# A minibinder against the ribosome-binding ATPase YchF

The starting design was a 70-residue minibinder that set three β-strands against the bacterial ribosome-binding ATPase YchF. All structures and binding outcomes described here were computed, and none was measured in an assay.

Target sequence: MLGLISFLTAGEPEVRAWTIRRGTHAVDAAGAIHSDIRRGFIRAETVSYDHFREAGNMAKAKEKGWVRLEGKDYVVQDGDMLLFRFNV

Starting binder: METRLEEIRRLARELYGDNWSLFADPEKVVLVLKEADGYSILFVVQADPETGITYEDALQRAIDVLKRLQ

The two are predicted to dock like this:
């Protein structure tokens, strides 16, 4: 392992994986998608990989109470599903 | 002649009015939608060398998605 992990985003048309270094904070993970998302970061709505697999989608995970509201200093875990909220 | 990016902007306006924005870098575009509590990502347009999808292919796929949402 090269010290890399992946996080997932749900969007059209499909779930997408993003590669980051282990130890990356959520705000910097947002920057991997686009610097403007890092700049405007509000929070990352987060579901663990295991909970996302069980739920099947974000709506189901929310229904089960598995969505966590994480701040910019949250250290992203391998397989996390992140839904970023941000200012434009 | 309208570029693919111009078409995405036009379709986004038709679908979402003023409740969207677009972050454009060289060969990467992120369409974001205004929600009650900030913006969220609708889609990311970027080449994918692993599947052979070019940036222009990804732009066309985004256009196709937006047309289906109309």
């Amino acid at each position: 392992m090269l010290g890399l992990i992946s996080f997932l985003t749900a969007g059209e048309p499909e779930v997408r994986a993003w590669t980051i270094r282990r130890g990356t904070h959520a705000v910097d993970a947002a920057g991997a998608i686009h610097s403007d998302i890092r700049r405007g970061f509000i929070r990352a709505e987060t579901v663990s990989y295991d909970h996302f697999r069980e739920a099947g989608n974000m709506a189901k995970a929310k229904e089960k109470g598995w969505v966590r509201l994480e701040g910019k200093d949250y250290v992203v875990q391998d397989g996390d599903m992140l839904l970023f909220r941000f200012n434009v | 002649m309208e570029t693919r990016l111009e078409e995405i902007r036009r379709l986004a306006r038709e679908l979402y009015g003023d409740n969207w924005s677009l972050f454009a870098d060289p060969e990467k575009v992120v369409l974001v939608l205004k929600e009650a509590d900030g913006y969220s990502i609708l889609f990311v347009v970027q080449a994918d060398p692993e599947t052979g999808i070019t940036y222009e292919d990804a732009l066309q796929r985004a256009i196709d998605v937006l047309k289906r949402l109309q």

The binder's third strand formed backbone hydrogen bonds from Y39 to target F86 and from L42 to target E12. Between them, I41 lay against a hydrophobic patch of target I33, I37 and F86. Binder F23, D25 and V30 gathered around target H34, while K28 bonded to the backbone of target I33. On one flank, binder E35 and D37 formed salt bridges with target R85 and R43, respectively. On the other, binder V44 rested on target R16 and W18.

Each variant was made from, and compared with, the best design so far, called the template.

## The third strand and its neighbours

The first variant combined S21->G, E35->V and L42->E, and its binding was expected to decrease sharply relative to the template. S21 had only grazed target V88, but E35 had paired with target R85, and L42 had leaned on target E12. The variant could not be placed reliably on the target. A lost salt bridge and a new acid beside target E12 were plausible causes, though no change was isolated.

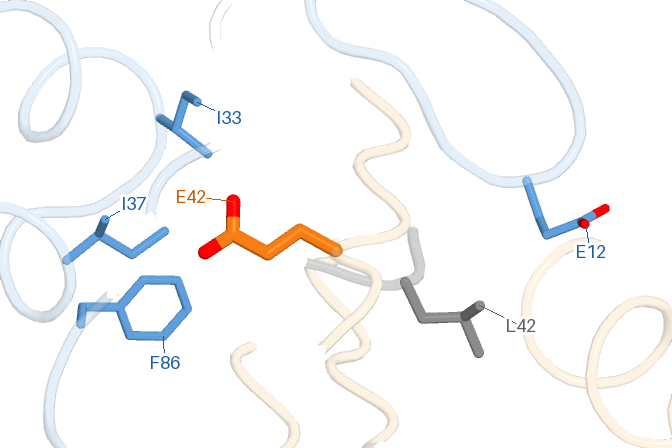
L42->E is laid onto the template's pose near target E12, I33, I37 and F86, with the old side chain gray, the new one orange and target residues blue. Each close-up shows one of several predicted models, with close polar atoms joined by dashes; the description keeps to bonds found in a majority of the models.

For Y39->D with F43->K, the summary was a large predicted setback. The Y39 ring had covered target F86 and V88, whereas F43 had scarcely reached target E12. No dependable pose emerged. A short, charged aspartate probably suited that nonpolar surface poorly, although the lysine may have contributed.

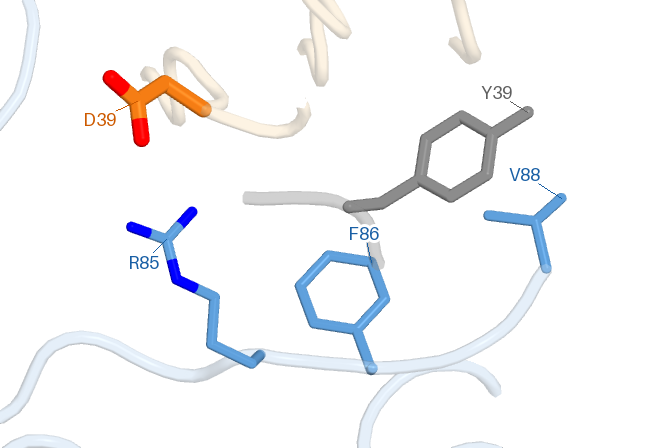
Y39->D is overlaid on the template's pose beside target R85, F86 and V88.

The call for L42->P was that predicted binding went far down. Leucine had given target E12 both side-chain packing and a backbone hydrogen bond, and with proline the binder's position became uncertain. Proline lacks an amide hydrogen and restricts the backbone, so it may have distorted the strand as a whole.

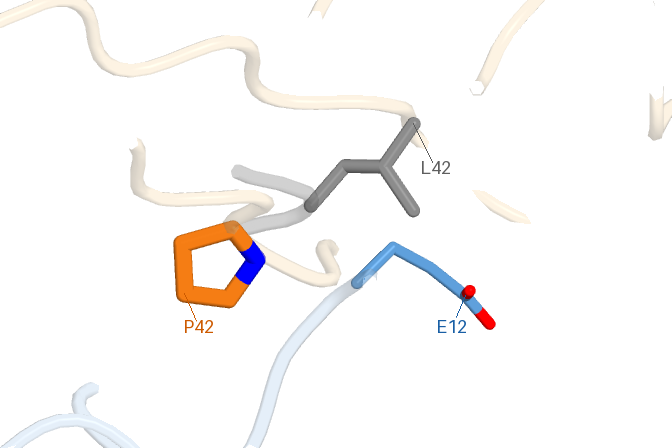
L42->P is shown on the template's pose with target E12.

Once I41->W was introduced, binding was expected to fall steeply. Isoleucine had fitted against target I33, I37 and F86, and tryptophan yielded no trustworthy arrangement. Since both are hydrophobic, the likely difficulty was the bulk and shape of the indole.

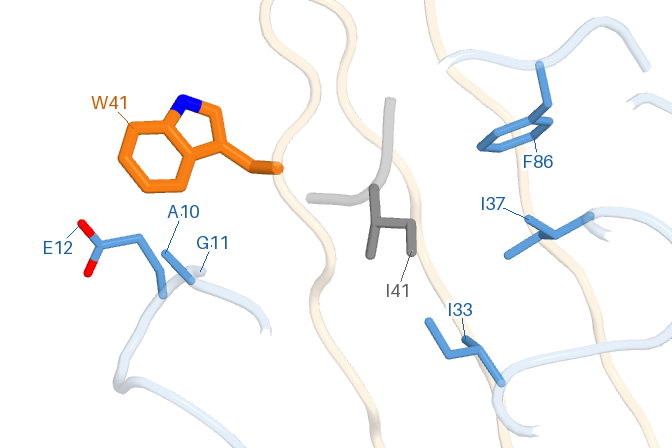
I41->W appears among target A10, G11, E12, I33, I37 and F86.

## Target H34 and the hydrophobic patch

In summary, D25->N was a major predicted setback. Aspartate had touched and hydrogen-bonded to target H34. Asparagine is similar in size and can also form hydrogen bonds, yet the complex was no longer modelled with confidence. The contacts did not explain so large an effect.

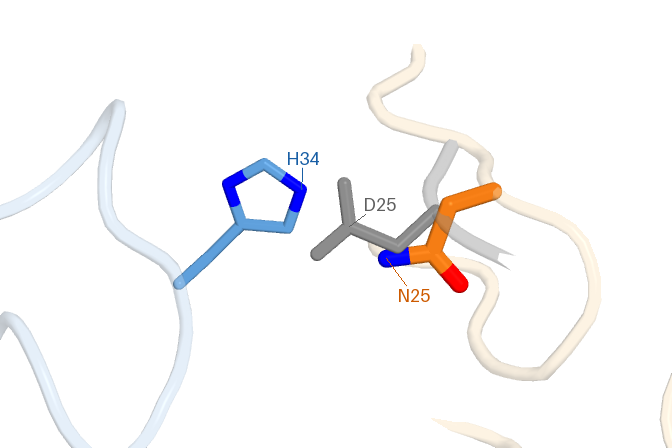
D25->N is shown next to target H34.

On I41->A, the call was a steep drop in computed binding, with no reliable pose. A methyl group presumably could not span target I33, I37 and F86 as isoleucine had. Together with the tryptophan variant, this suggested a site that needed a side chain of the proper size.

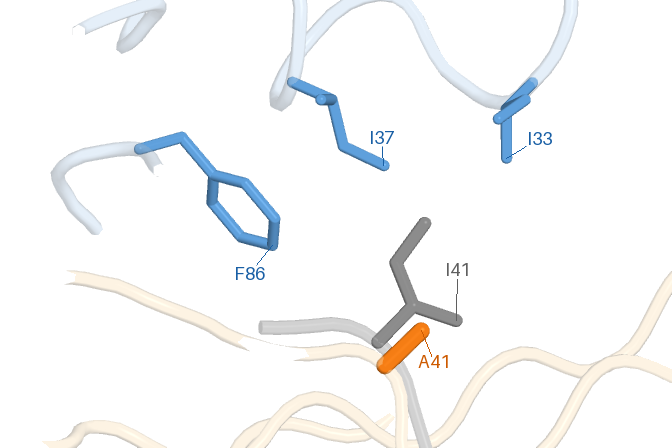
I41->A is set on the template's pose against target I33, I37 and F86.

With F23->A and I41->M together, binding was expected to decrease greatly. F23 had reached across target H34, D36, I37, F86 and V88, overlapping the patch served by binder I41. The new contacts were uncertain. Removing the ring and exchanging a branched side chain for a flexible one could each have loosened this packing.

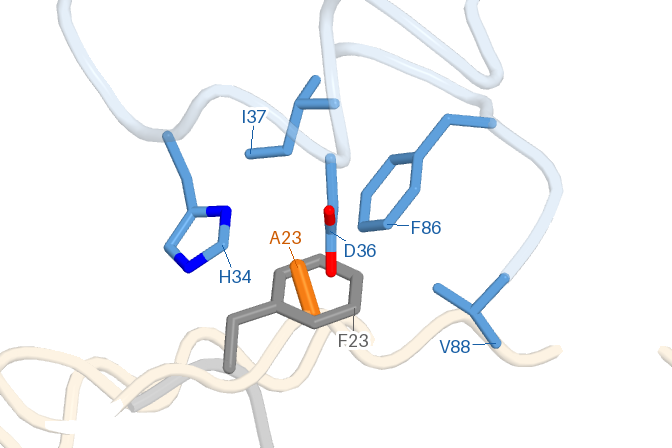
F23->A is drawn with target H34, D36, I37, F86 and V88.

## The loops and the face of the sheet

The pair D37->R and Q46->N amounted to a large predicted setback and left no convincing pose. D37 had paired with target R43, and Q46 had hydrogen-bonded to target R16. Arginine may have turned attraction into repulsion, and the shorter asparagine may have fallen short of its partner.

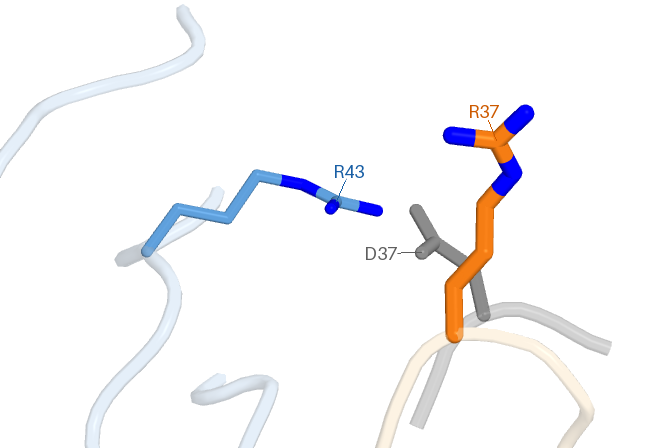
D37->R is laid onto the template's pose beside target R43.

For D25->P, E35->I and I41->G, the call was that modelled binding went far down. The old residues had engaged target H34, target R85 and the hydrophobic patch, respectively, and the variant had no clear placement. Proline and glycine both tend to destabilize strands, so the fold may have suffered along with the contacts.

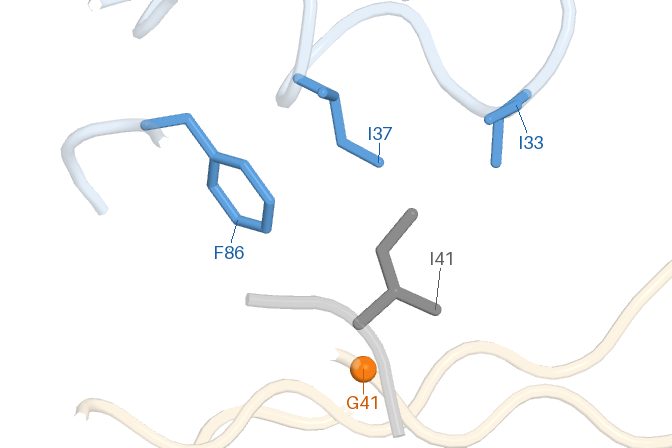
I41->G is overlaid on the template's pose with target I33, I37 and F86.

Once A24->K and L42->Q were made, binding was expected to drop far below the template's. A24 had kept no lasting contact, while L42 had lain against target E12. No secure pose resulted. Like glutamate before it, glutamine hinted that polar side chains suited binder position 42 poorly, but neither was tested alone.

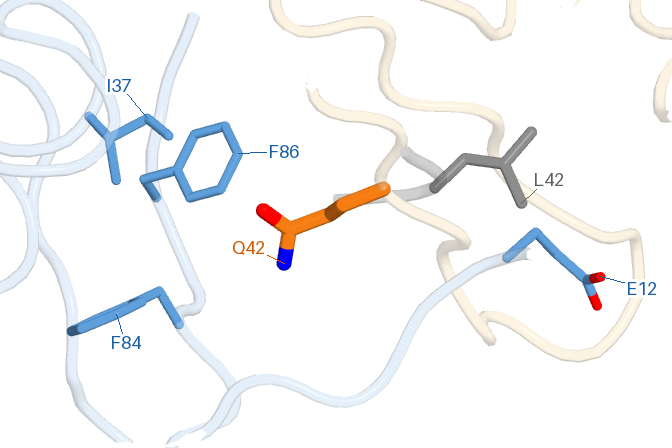
L42->Q is shown on the template's pose near target E12, I37, F84 and F86.

The summary for D25->I with V30->D was a severe predicted setback. Both original residues had touched target H34, and their replacements could not be located with confidence. Burying an acid where valine had packed may have been costly, though the isoleucine's share was unknown.

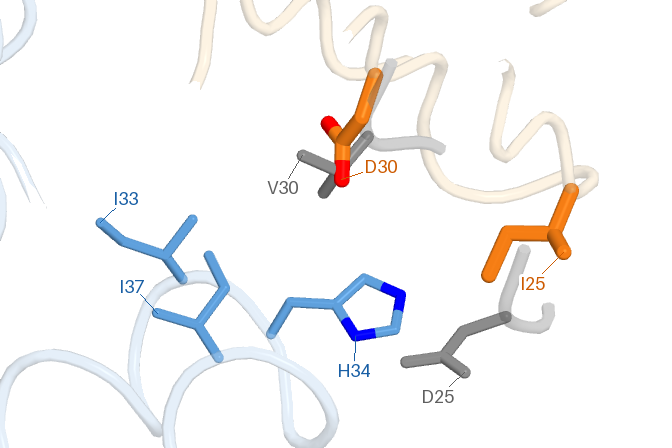
V30->D and D25->I appear with target I33, H34 and I37.

The call on Y39->R was a large fall in predicted binding. Tyrosine had lain over target F86 and V88, and arginine gave no dependable complex. Both charges had now fared badly at this position, aspartate as part of a pair, which suggested that the site favored an uncharged ring.

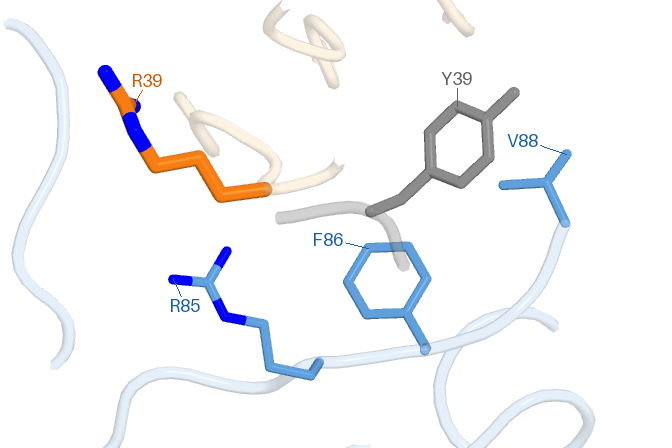
Y39->R is placed on the template's pose by target R85, F86 and V88.

## The flanks and the rim of the patch

With Q46->M, binding was expected to increase relative to the template. Glutamine's hydrogen bond to target R16 gave way to methionine packing against both target R16 and W18. An arginine's aliphatic stem and a tryptophan ring offer nonpolar surface, which the flexible methionine probably used better. This variant became the template.

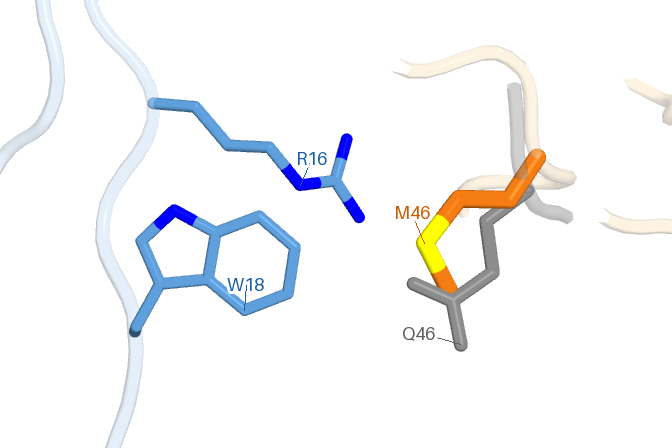
Q46->M is shown with target R16 and W18.

Taken together, F23->L, G38->E and L42->F were a predicted improvement. L23 kept the contacts with target H34, D36, I37 and V88 but gave up target F86. Where G38 had only brushed target I42 and F86, glutamate lay against target I42 and R85 and formed salt bridges with target R43 and R85. F42 covered target E12 and P13, although the backbone bond at that position disappeared.

Elsewhere, binder S40 gained packing and a hydrogen bond with target R85, and binder F43 met target P13. Binder E35 and D37 lost their salt bridges, and V65 left target E12. E38 seemed to have taken over the target's arginines, but the gain could not be assigned to any single change. All three were carried forward.

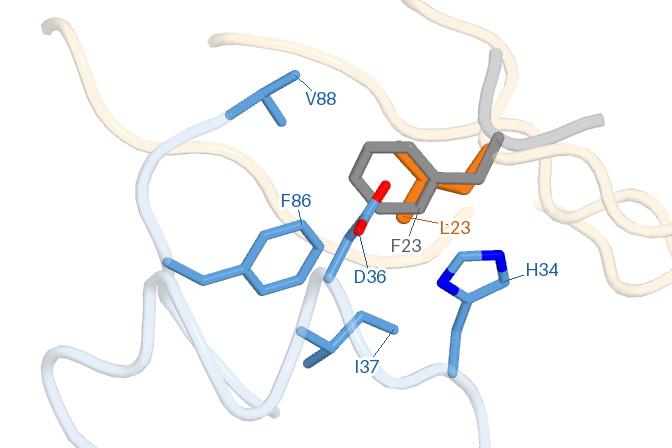
F23->L is drawn against target H34, D36, I37, F86 and V88.

For D25->A with F43->S, the call was that computed binding went up. Alanine gave up the aspartate's hydrogen bond and hardly reached target H34. F43 had rested on target P13 and E14, whereas serine hydrogen-bonded to the backbone of target E12. Binder F42 left target P13 and recovered the backbone bond to target E12, which binder V65 also touched again, while binder V44 lost a backbone bond to target E14. The smaller serine may have let the strand settle differently against this target loop, though the changes were not separated. Both entered the template, showing that an aspartate at binder position 25 was dispensable in this setting.

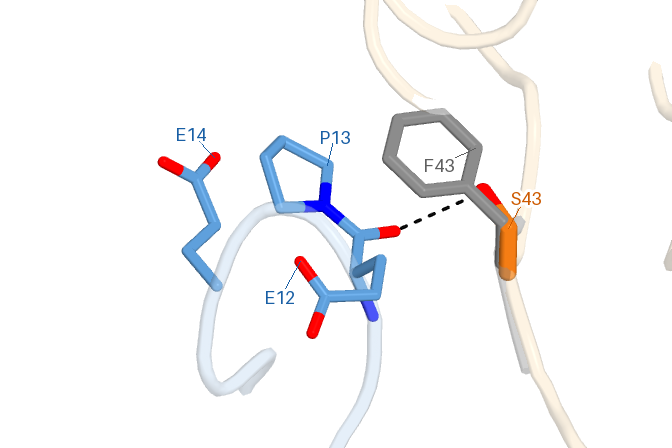
F43->S appears beside target E12, P13 and E14.

Once E38->R was introduced, binding was expected to decrease sharply. In this template, glutamate had lain on target I42 and paired with target R43. Arginine left the pose unresolved, most likely because it brought a positive charge toward target R43 and R85.

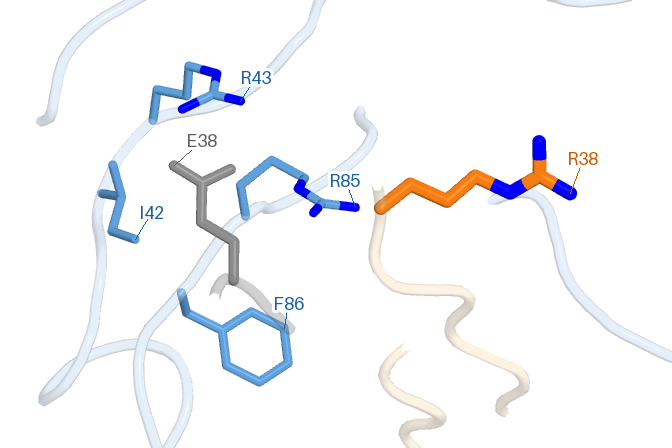
E38->R is laid onto the template's pose among target I42, R43, R85 and F86.

The summary for L23->Y, K28->R and M46->V was a large predicted setback, without a credible pose. L23 had fitted against target H34, D36, I37 and V88, K28 had bonded to the backbone of target I33, and M46 had covered target R16 and W18. Phenylalanine had been accommodated at binder position 23, so a ring alone was an unlikely explanation. Tyrosine's hydroxyl, arginine's broader tip or valine's shorter reach could each have mattered.

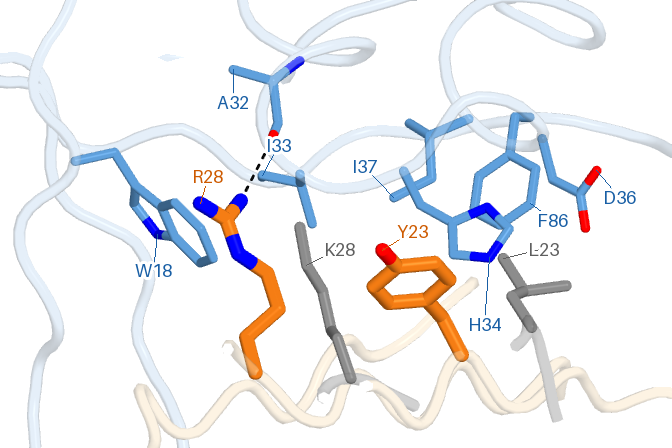
L23->Y and K28->R are shown with target W18, A32, I33, H34, D36, I37 and F86.

## The whole interface

The best design carried F23->L, D25->A, G38->E, L42->F, F43->S and Q46->M. It was predicted to bind far better than the start, and its interface was modelled with confidence.

Final binder: METRLEEIRRLARELYGDNWSLLAAPEKVVLVLKEADEYSIFSVVMADPETGITYEDALQRAIDVLKRLQ

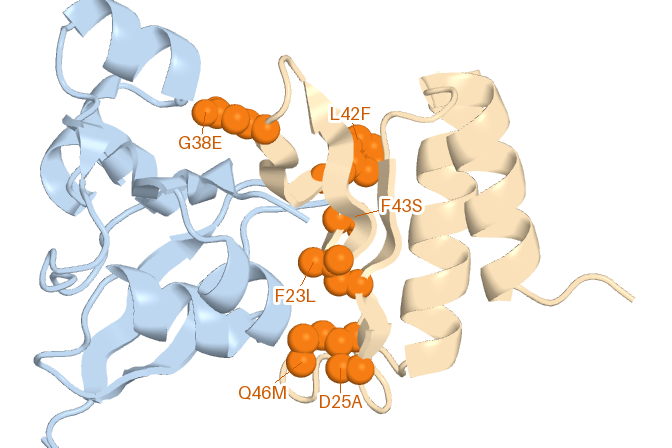
The final complex shows the target in pale blue and the binder in pale orange, with side chains that differ from the start as orange spheres.

The predictions favored a binder whose third strand made backbone bonds to target F86 and E12, with an aromatic Y39 over target F86 and V88 and a medium-sized, branched I41 on target I33, I37 and F86. Nonpolar binder L23, V30 and V32 surrounded that centre. On the flanks, they favored methionine at binder position 46 against target R16 and W18, and an acid at binder position 38 facing target R43. Along the loop around target E12, they favored a hydrophobic residue at binder position 42 and a small hydrogen-bonding one at 43, although that evidence came from combined changes.

The predictions argued against a much larger or smaller side chain at binder position 41, a charge at 39, a positive charge near target R43 and R85, and proline in the third strand. Less certainly, they also disfavored polar residues at binder positions 30 and 42.